# Reading a nanobody interface on a fungal TUDOR domain protein

A histidine on one of the target's strands, surrounded by nonpolar side chains of the binder, is the landmark of this site. The target is the hypervirulence associated protein TUDOR domain-containing protein from leotiomyceta, possibly a single domain of it, and the binder is a nanobody. All structures here, and all verdicts on whether a change helps, harms or maintains binding, are computed rather than measured.

Target sequence: MSEIIKDKDGQPIQEGDDVFTPIRGGKHQGEVEKIVTTQEEAKAENVKNPPKVLFTDQHGHGVSHNPETLRHVDK

Starting nanobody: QLQLVESGGGLVQAGGSLRLSCTASGSSISMGWFRQGPGKEREFVASIWLGSGYTYYVDSVKGRFTISRDNAKNTLYLQMNSLKSEDTAVYYCAAMDYDDDDYDPHWGKGTRVTVSS

Predicted structure:
């Protein structure tokens, strides 16, 4: 993984970062668990069209979002 | 389009065990169990990432409940041991789909668990 994956504000995303994105009825917010950048990783994680950022949201659901839809919490 | 069907609920005495099943009509990135007791809001119980198999549990069920999945059968399980009266609830299966634009969880119809003392 040589490319830097950036959030909506151009900030690098790393595992452990606190991120969020708006959704219908609120937001998904959580701590980044994995960044998927290859088709092989995508297949292993059951996601499509990498890159994707995976985290568990505040309600306990595992979610996948495009990096450019995310922002860091407490910027 | 993703459909979830729960089964395995029933009446069981405190201290007993029960295994819930949830069969999914398609693939998802994660699945989980939630429950709604009488007069209460739906609450998180357990979840699993279908790729990695990593799991989360609410504190009140840790050590008693085990979430698992049979990938070949698209079936999610919840093994519930050492059941208590406060575990009485309708248990719902939930799944998060591949598509980022559909952020709403998919829910099953629920299966009722009653724990008698």
């Amino acid at each position: 993984m040589s490319e830097i994956i950036k959030d909506k504000d151009g900030q690098p995303i790393q595992e452990g970062d606190d991120v969020f994105t708006p959704i219908r009825g609120g937001k998904h917010q959580g701590e980044v668990e994995k960044i998927v950048t290859t088709q092989e990783e995508a297949k292993a994680e059951n996601v499509k069209n990498p890159p994707k950022v995976l985290f568990t949201d505040q309600h306990g659901h595992g979610v996948s979002h495009n990096p450019e839809t995310l922002r860091h919490v407490d910027k | 389009q993703l459909q979830l069907v729960e089964s395995g609920g029933g009446l069981v005495q405190a201290g007993g065990s029960l295994r819930l099943s949830c069969t999914a009509s398609g693939s998802s990135i994660s699945m989980g169990w939630f429950r709604q007791g009488p007069g209460k809001e739906r609450e998180f119980v357990a979840s699993i990432w279908l790729g990695s198999g990593y799991t989360y549990y609410v504190d009140s069920v840790k050590g008693r409940f085990t979430i698992s999945r049979d990938n070949a059968k698209n079936t999610l399980y919840l093994q519930m041991n050492s059941l208590k009266s406060e575990d009485t609830a309708v248990y719902y299966c939930a799944a998060m789909d591949y598509d980022d634009d559909d952020y709403d969880p998919h829910w099953g119809k629920g299966t009722r668990v009653t724990v008698s003392s």

Numbering runs sequentially along each chain and follows no antibody scheme. In the starting model, the target's histidine, H61, meets binder F34, M96, P105 and W107. Binder W49 lies across the target's strands, while binder Y98 rests on the target loop from N46 to K48.

Every replacement is in the binder. Each variant is compared with the reference, the best design so far, beginning with the starting nanobody.

## 1. L50V

Q: What happens when L50V shortens a nonpolar side chain?

A: The calculation favors it, and V50 enters the reference. L50 has no lasting contact with the target, and V50 only grazes target N46, so the contacts do not explain the gain.

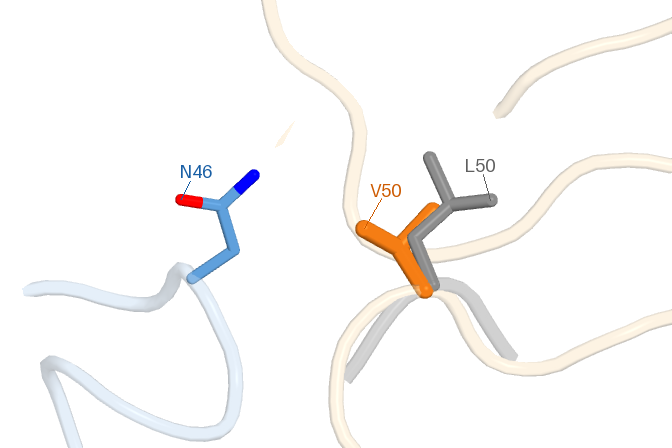
L50V beside target N46, with the old side chain gray, the new one orange and the target residue blue. In every panel, a dashed line is a polar contact in that particular model; some don't hold up in repeat predictions, and the text doesn't count them.

## 2. P105D

Q: How does P105D, from proline to an acid, fare?

A: It is strongly disfavored, so the reference stands. P105 rests against target H61, whereas the variant cannot be reliably placed on the target. Proline may supply both a nonpolar surface and a backbone restraint that aspartate lacks.

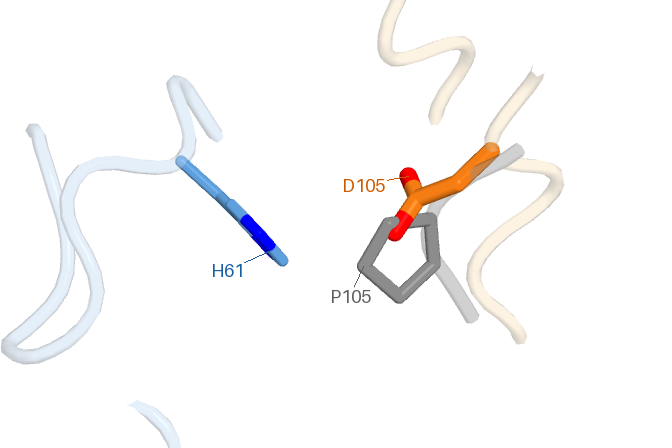
P105D with target H61.

## 3. S27N+G51T

Q: What follows from enlarging two small residues with S27N+G51T?

A: The calculation strongly disfavors the pair, and neither is kept. In the reference, binder S27 brushes target N46, and binder G51 brushes target A44 and E45. The variant yields no dependable model of the complex, and this comparison cannot separate the two replacements.

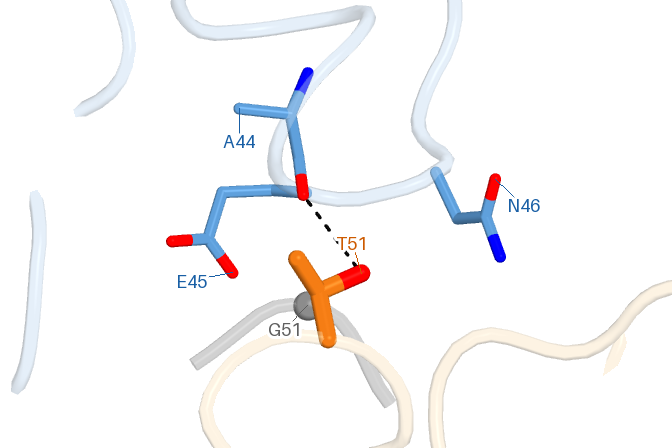
G51T near target A44, E45 and N46.

## 4. Y98Q

Q: Y98Q trades an aromatic ring for an amide. What is the verdict?

A: It is favored and joins V50 in the reference. Y98 lies against target N46 and K48 and hydrogen-bonds to K48, while Q98 retains only the packing with K48. Lost contacts do not explain a gain, though a slimmer polar group may suit this polar loop.

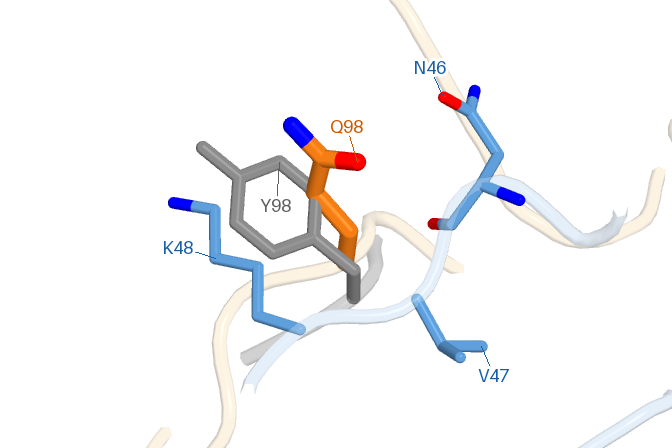
Y98Q alongside target N46, V47 and K48.

## 5. Q98H+P105D

Q: How does Q98H+P105D compare with the reference?

A: It is heavily disfavored and set aside. The reference sets Q98 against target K48 and P105 against target H61, but the variant's placement is uncertain. P105D has a similar effect alone, making it the likely cause and leaving histidine's contribution unknown.

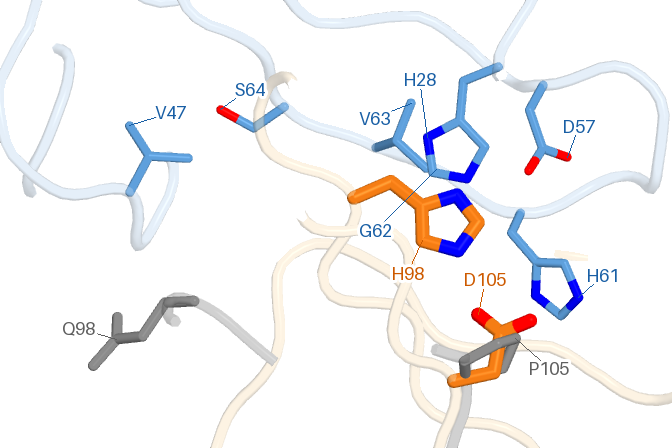
Q98H+P105D laid onto the earlier design's pose, with target residues including V47 and H61.

## 6. S30E

Q: What does the longer, charged side chain of S30E do?

A: The calculation disfavors it by a wide margin, so S30 stays. Both residues touch target G62 and hydrogen-bond to its backbone. E30 also reaches target H61, and binder Q98 gains contact with target V47. These contacts do not account for the loss, but partly burying a charge could be costly.

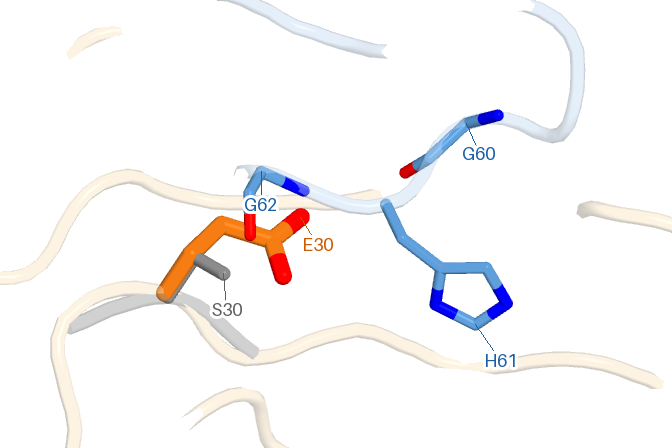
S30E next to target G60, H61 and G62.

## 7. W49F

Q: W49F exchanges one aromatic residue for another. How is it judged?

A: It is strongly disfavored, and W49 remains. Tryptophan covers target E33, L54, F55, G62 and V63 and hydrogen-bonds to E33. Phenylalanine, smaller and without a ring NH, loses that bond and the V63 contact. Binder Y56 also lets go of target E33, and new hydrogen bonds from binder S47 and S52 apparently fail to compensate.

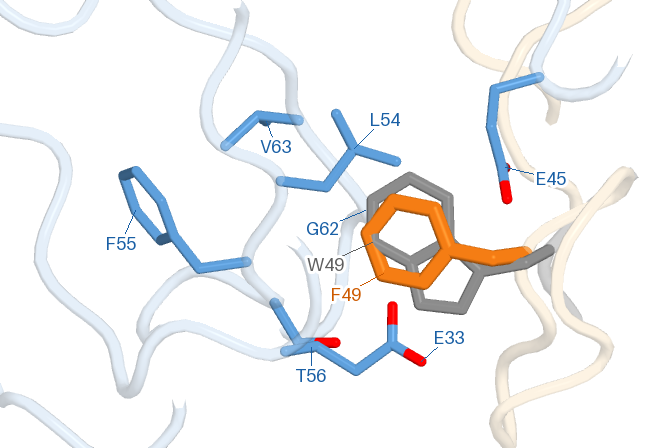
W49F among target residues including E33, L54, F55 and V63.

## 8. M96H+D102Q

Q: Where does M96H+D102Q stand?

A: The pair is sharply disfavored and dropped. M96 touches target H61, whereas H96 meets target V63 instead. Q102 hydrogen-bonds to target R24, where D102 has no stable partner. Removing flexible, nonpolar methionine from H61 may be the cost, but neither replacement is tested alone.

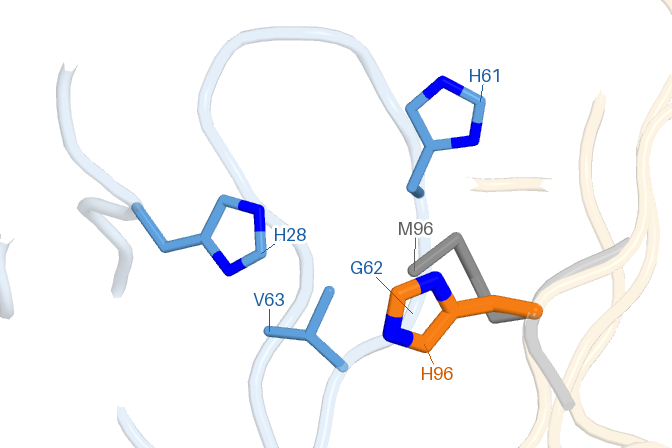
M96H with target H28, H61, G62 and V63.

## 9. G51Y

Q: What comes of adding a ring with G51Y?

A: The calculation strongly disfavors it, leaving G51 in place. Glycine skims target A44 and E45, while tyrosine presses against target E45 and N46. The added contact does not explain the result; perhaps the binder's loop needs glycine's small size or backbone freedom.

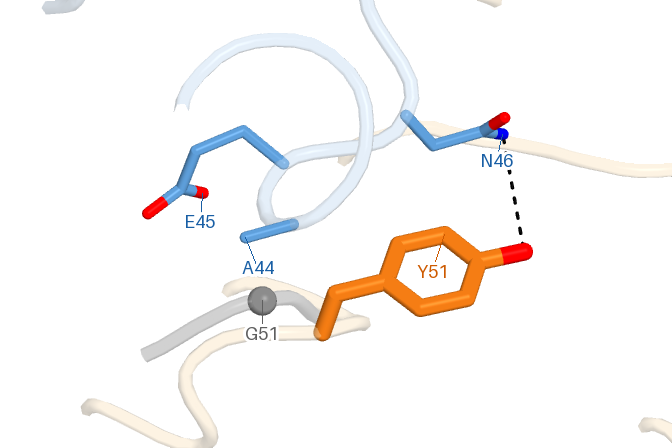
G51Y beside target A44, E45 and N46.

## 10. W49R

Q: W49R introduces a positive charge. How does it fare?

A: It is heavily disfavored and is not carried forward. R49 forms a salt bridge with target E33 and still touches target L54 and G62. At target F55 and V63, hydrogen bonds to the backbone replace tryptophan's packing. Polar links seem a poor substitute for a broad ring on these strands.

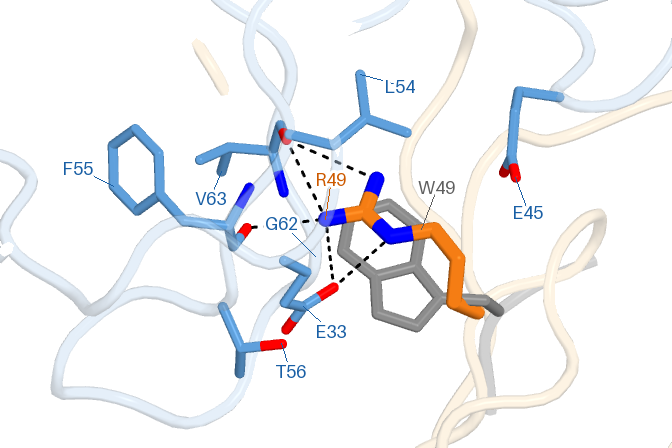
W49R with target residues including E33, F55 and V63.

## 11. D104E

Q: What is the effect of lengthening an acid with D104E?

A: The calculation is essentially indifferent, and the reference keeps D104. Its salt bridge with target R24 dwindles to a glancing contact from E104, suggesting that this charge pair adds little to predicted binding.

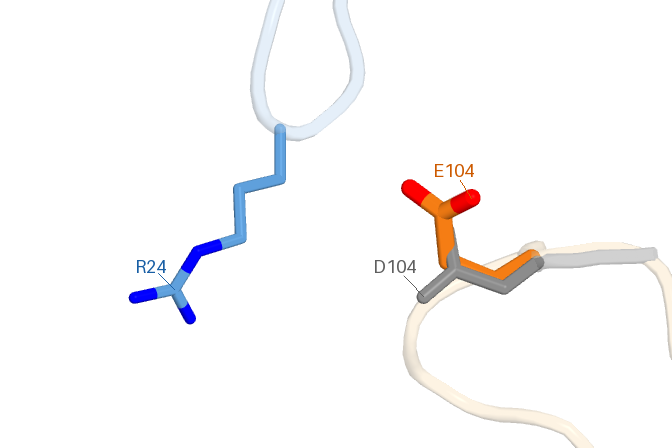
D104E and target R24.

## 12. W49D

Q: W49D introduces a negative charge. What results?

A: The variant is strongly disfavored and discarded. W49 spans the strands from target E33 to V63, but with D49 no trustworthy arrangement emerges. Aspartate probably covers too little surface and may also repel E33.

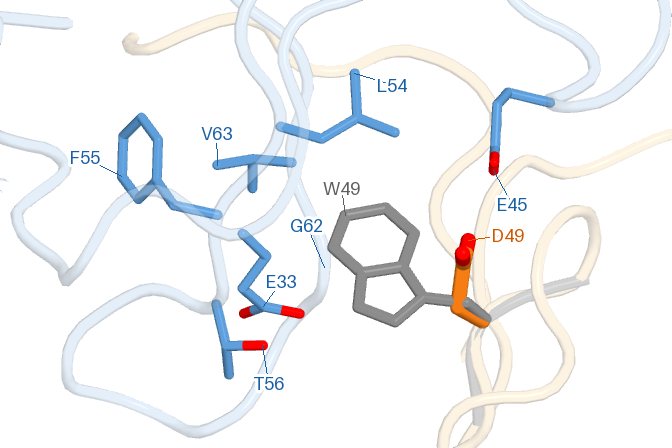
W49D laid onto the earlier design's pose, near target E33, L54, F55 and V63.

## 13. G51R+Y103V

Q: How does G51R+Y103V, enlarging one residue and shrinking another, compare?

A: It is disfavored by a large margin, so the reference holds. R51 reaches further than glycine, touching target A44, E45 and N46 and hydrogen-bonding to the A44 backbone. Y103 covers target I23, H28 and H65, whereas V103 reaches only H65. Either the lost glycine or the lost ring could be responsible.

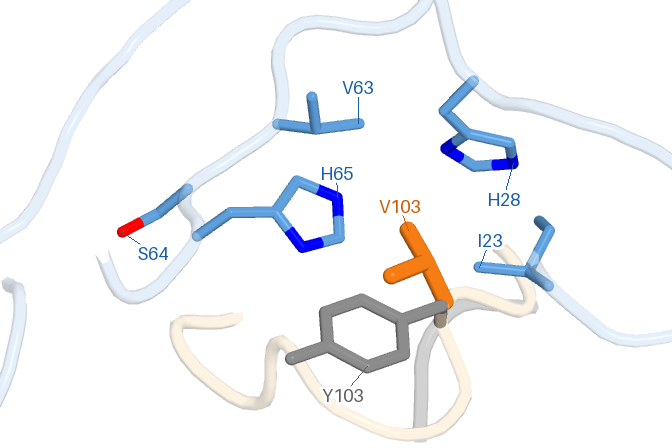
Y103V with target residues including I23, H28 and H65.

## 14. I29S+W49R

Q: What happens when I29S+W49R makes two positions more polar?

A: The calculation disfavors the pair, and it is not kept. I29 nestles against target N46, V47, V63 and S64, while S29 instead hydrogen-bonds to the backbone of target E45. R49 again trades much of tryptophan's packing for polar links, including the salt bridge to target E33. The penalty is milder than for W49R alone, for reasons the contacts leave unclear.

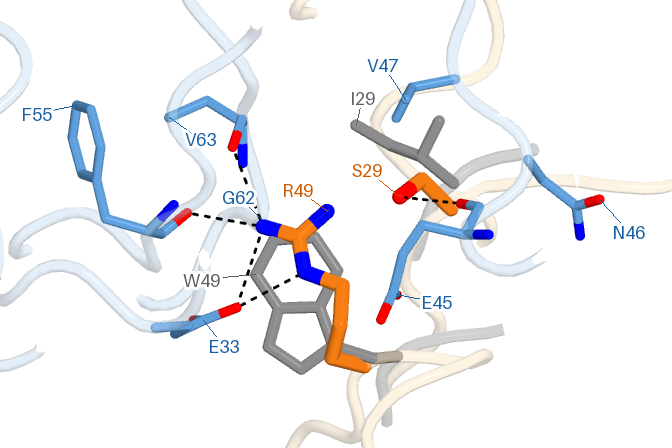
I29S+W49R among target residues including E33, E45 and V63.

## 15. G51I

Q: How is the branched, nonpolar replacement G51I judged?

A: It is sharply disfavored, and glycine stays. G51 sits lightly against target A44 and E45, while the variant has no reliably modelled position. Together with G51Y, this suggests a limit on space or backbone shape.

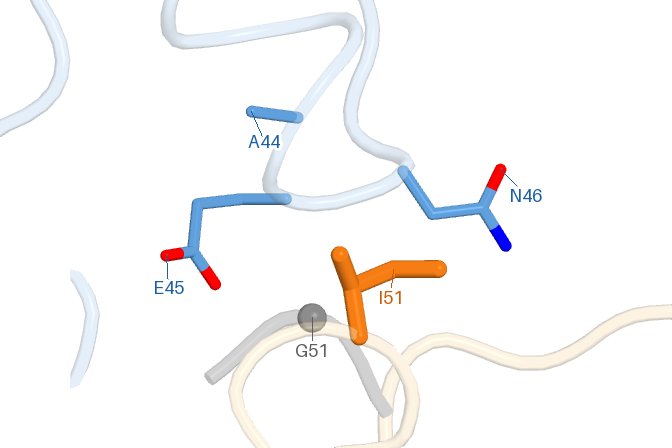
G51I near target A44, E45 and N46.

## 16. G51S+D104P

Q: What does the calculation make of G51S+D104P?

A: It strongly disfavors the pair, leaving the reference unchanged. S51 turns glycine's faint contacts into a hydrogen bond to the backbone of target A44 and packing with target E45. P104 loses the salt bridge to target R24, and binder Y103 leaves target H65. Either replacement could distort its own loop.

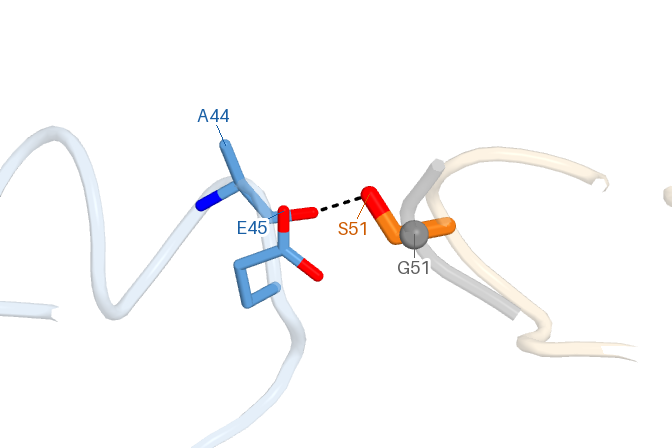
G51S beside target A44 and E45.

## 17. S27N+Q98N

Q: S27N+Q98N installs two asparagines. What is the outcome?

A: The pair is favored and becomes the reference. N27, like serine, only grazes target N46. N98 exchanges glutamine's contact with target K48 for a hydrogen bond to the N46 backbone, and binder D100 gains one to target N49. The shorter amide may fit this loop better, although neither replacement is isolated. The result also points to G51T as the likelier problem in variant 3.

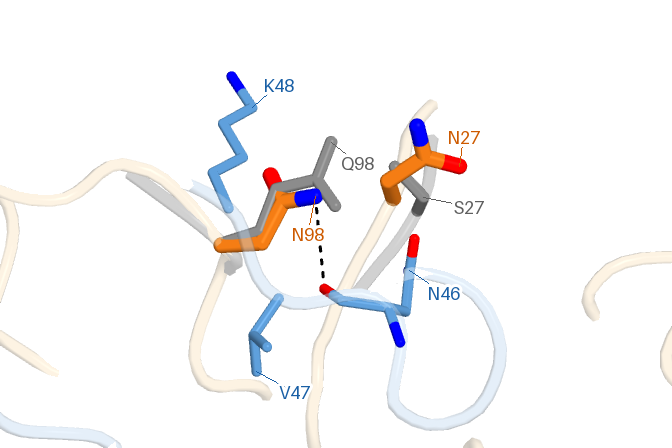
S27N+Q98N with target N46, V47 and K48.

## 18. N27Q+I29L

Q: How do the conservative replacements N27Q+I29L compare?

A: They come out about level, so the reference is retained. Q27 turns a light touch on target N46 into a hydrogen bond, and binder N98 gains a bond to N46 too. L29 keeps isoleucine's contacts with target V63 and S64 but loses target V47. The effects may cancel, or each may be small.

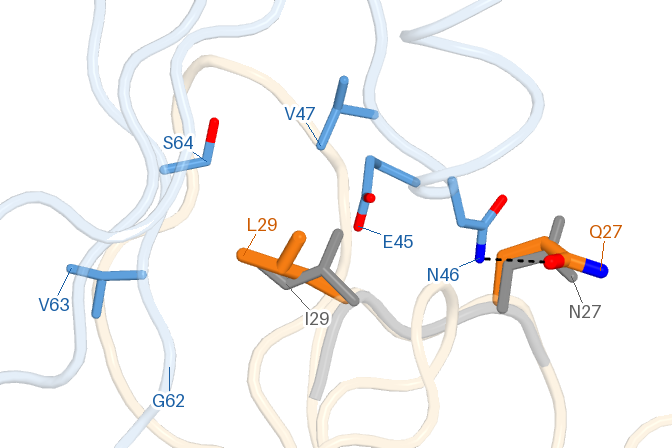
N27Q+I29L with target residues including N46, V47, V63 and S64.

## What this target wants from a binder

The best design overall is variant 17, which carries S27N+L50V+Y98N relative to the start. The calculation strongly favors it over the starting nanobody and models its interface with confidence.

Final nanobody: QLQLVESGGGLVQAGGSLRLSCTASGNSISMGWFRQGPGKEREFVASIWVGSGYTYYVDSVKGRFTISRDNAKNTLYLQMNSLKSEDTAVYYCAAMDNDDDDYDPHWGKGTRVTVSS

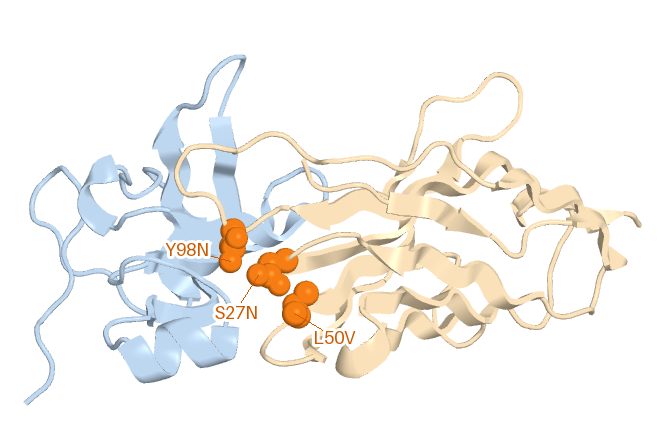
The whole final complex, with the target pale blue, the binder pale orange and side chains that differ from the start as orange spheres.

On the target's strands, the predictions favor tryptophan at binder position 49, combining broad packing with a hydrogen bond to target E33. Around target H61 they favor P105 and, less certainly, M96, alongside the untested F34 and W107. Binder position 30 suits a small, neutral serine. A ring at 103 and an aliphatic side chain at 29 extend the interface, although both are tested only in pairs.

Toward target A44 through K48, the predictions favor compact binder residues: glycine at 51, valine over leucine at 50, and an amide over tyrosine at 98. They argue against acids at 30 or 105, bulk at 51, and phenylalanine, arginine or aspartate at 49. An extra hydrogen bond or salt bridge is not enough reason to expect tighter binding, since several strongly disfavored variants gain one.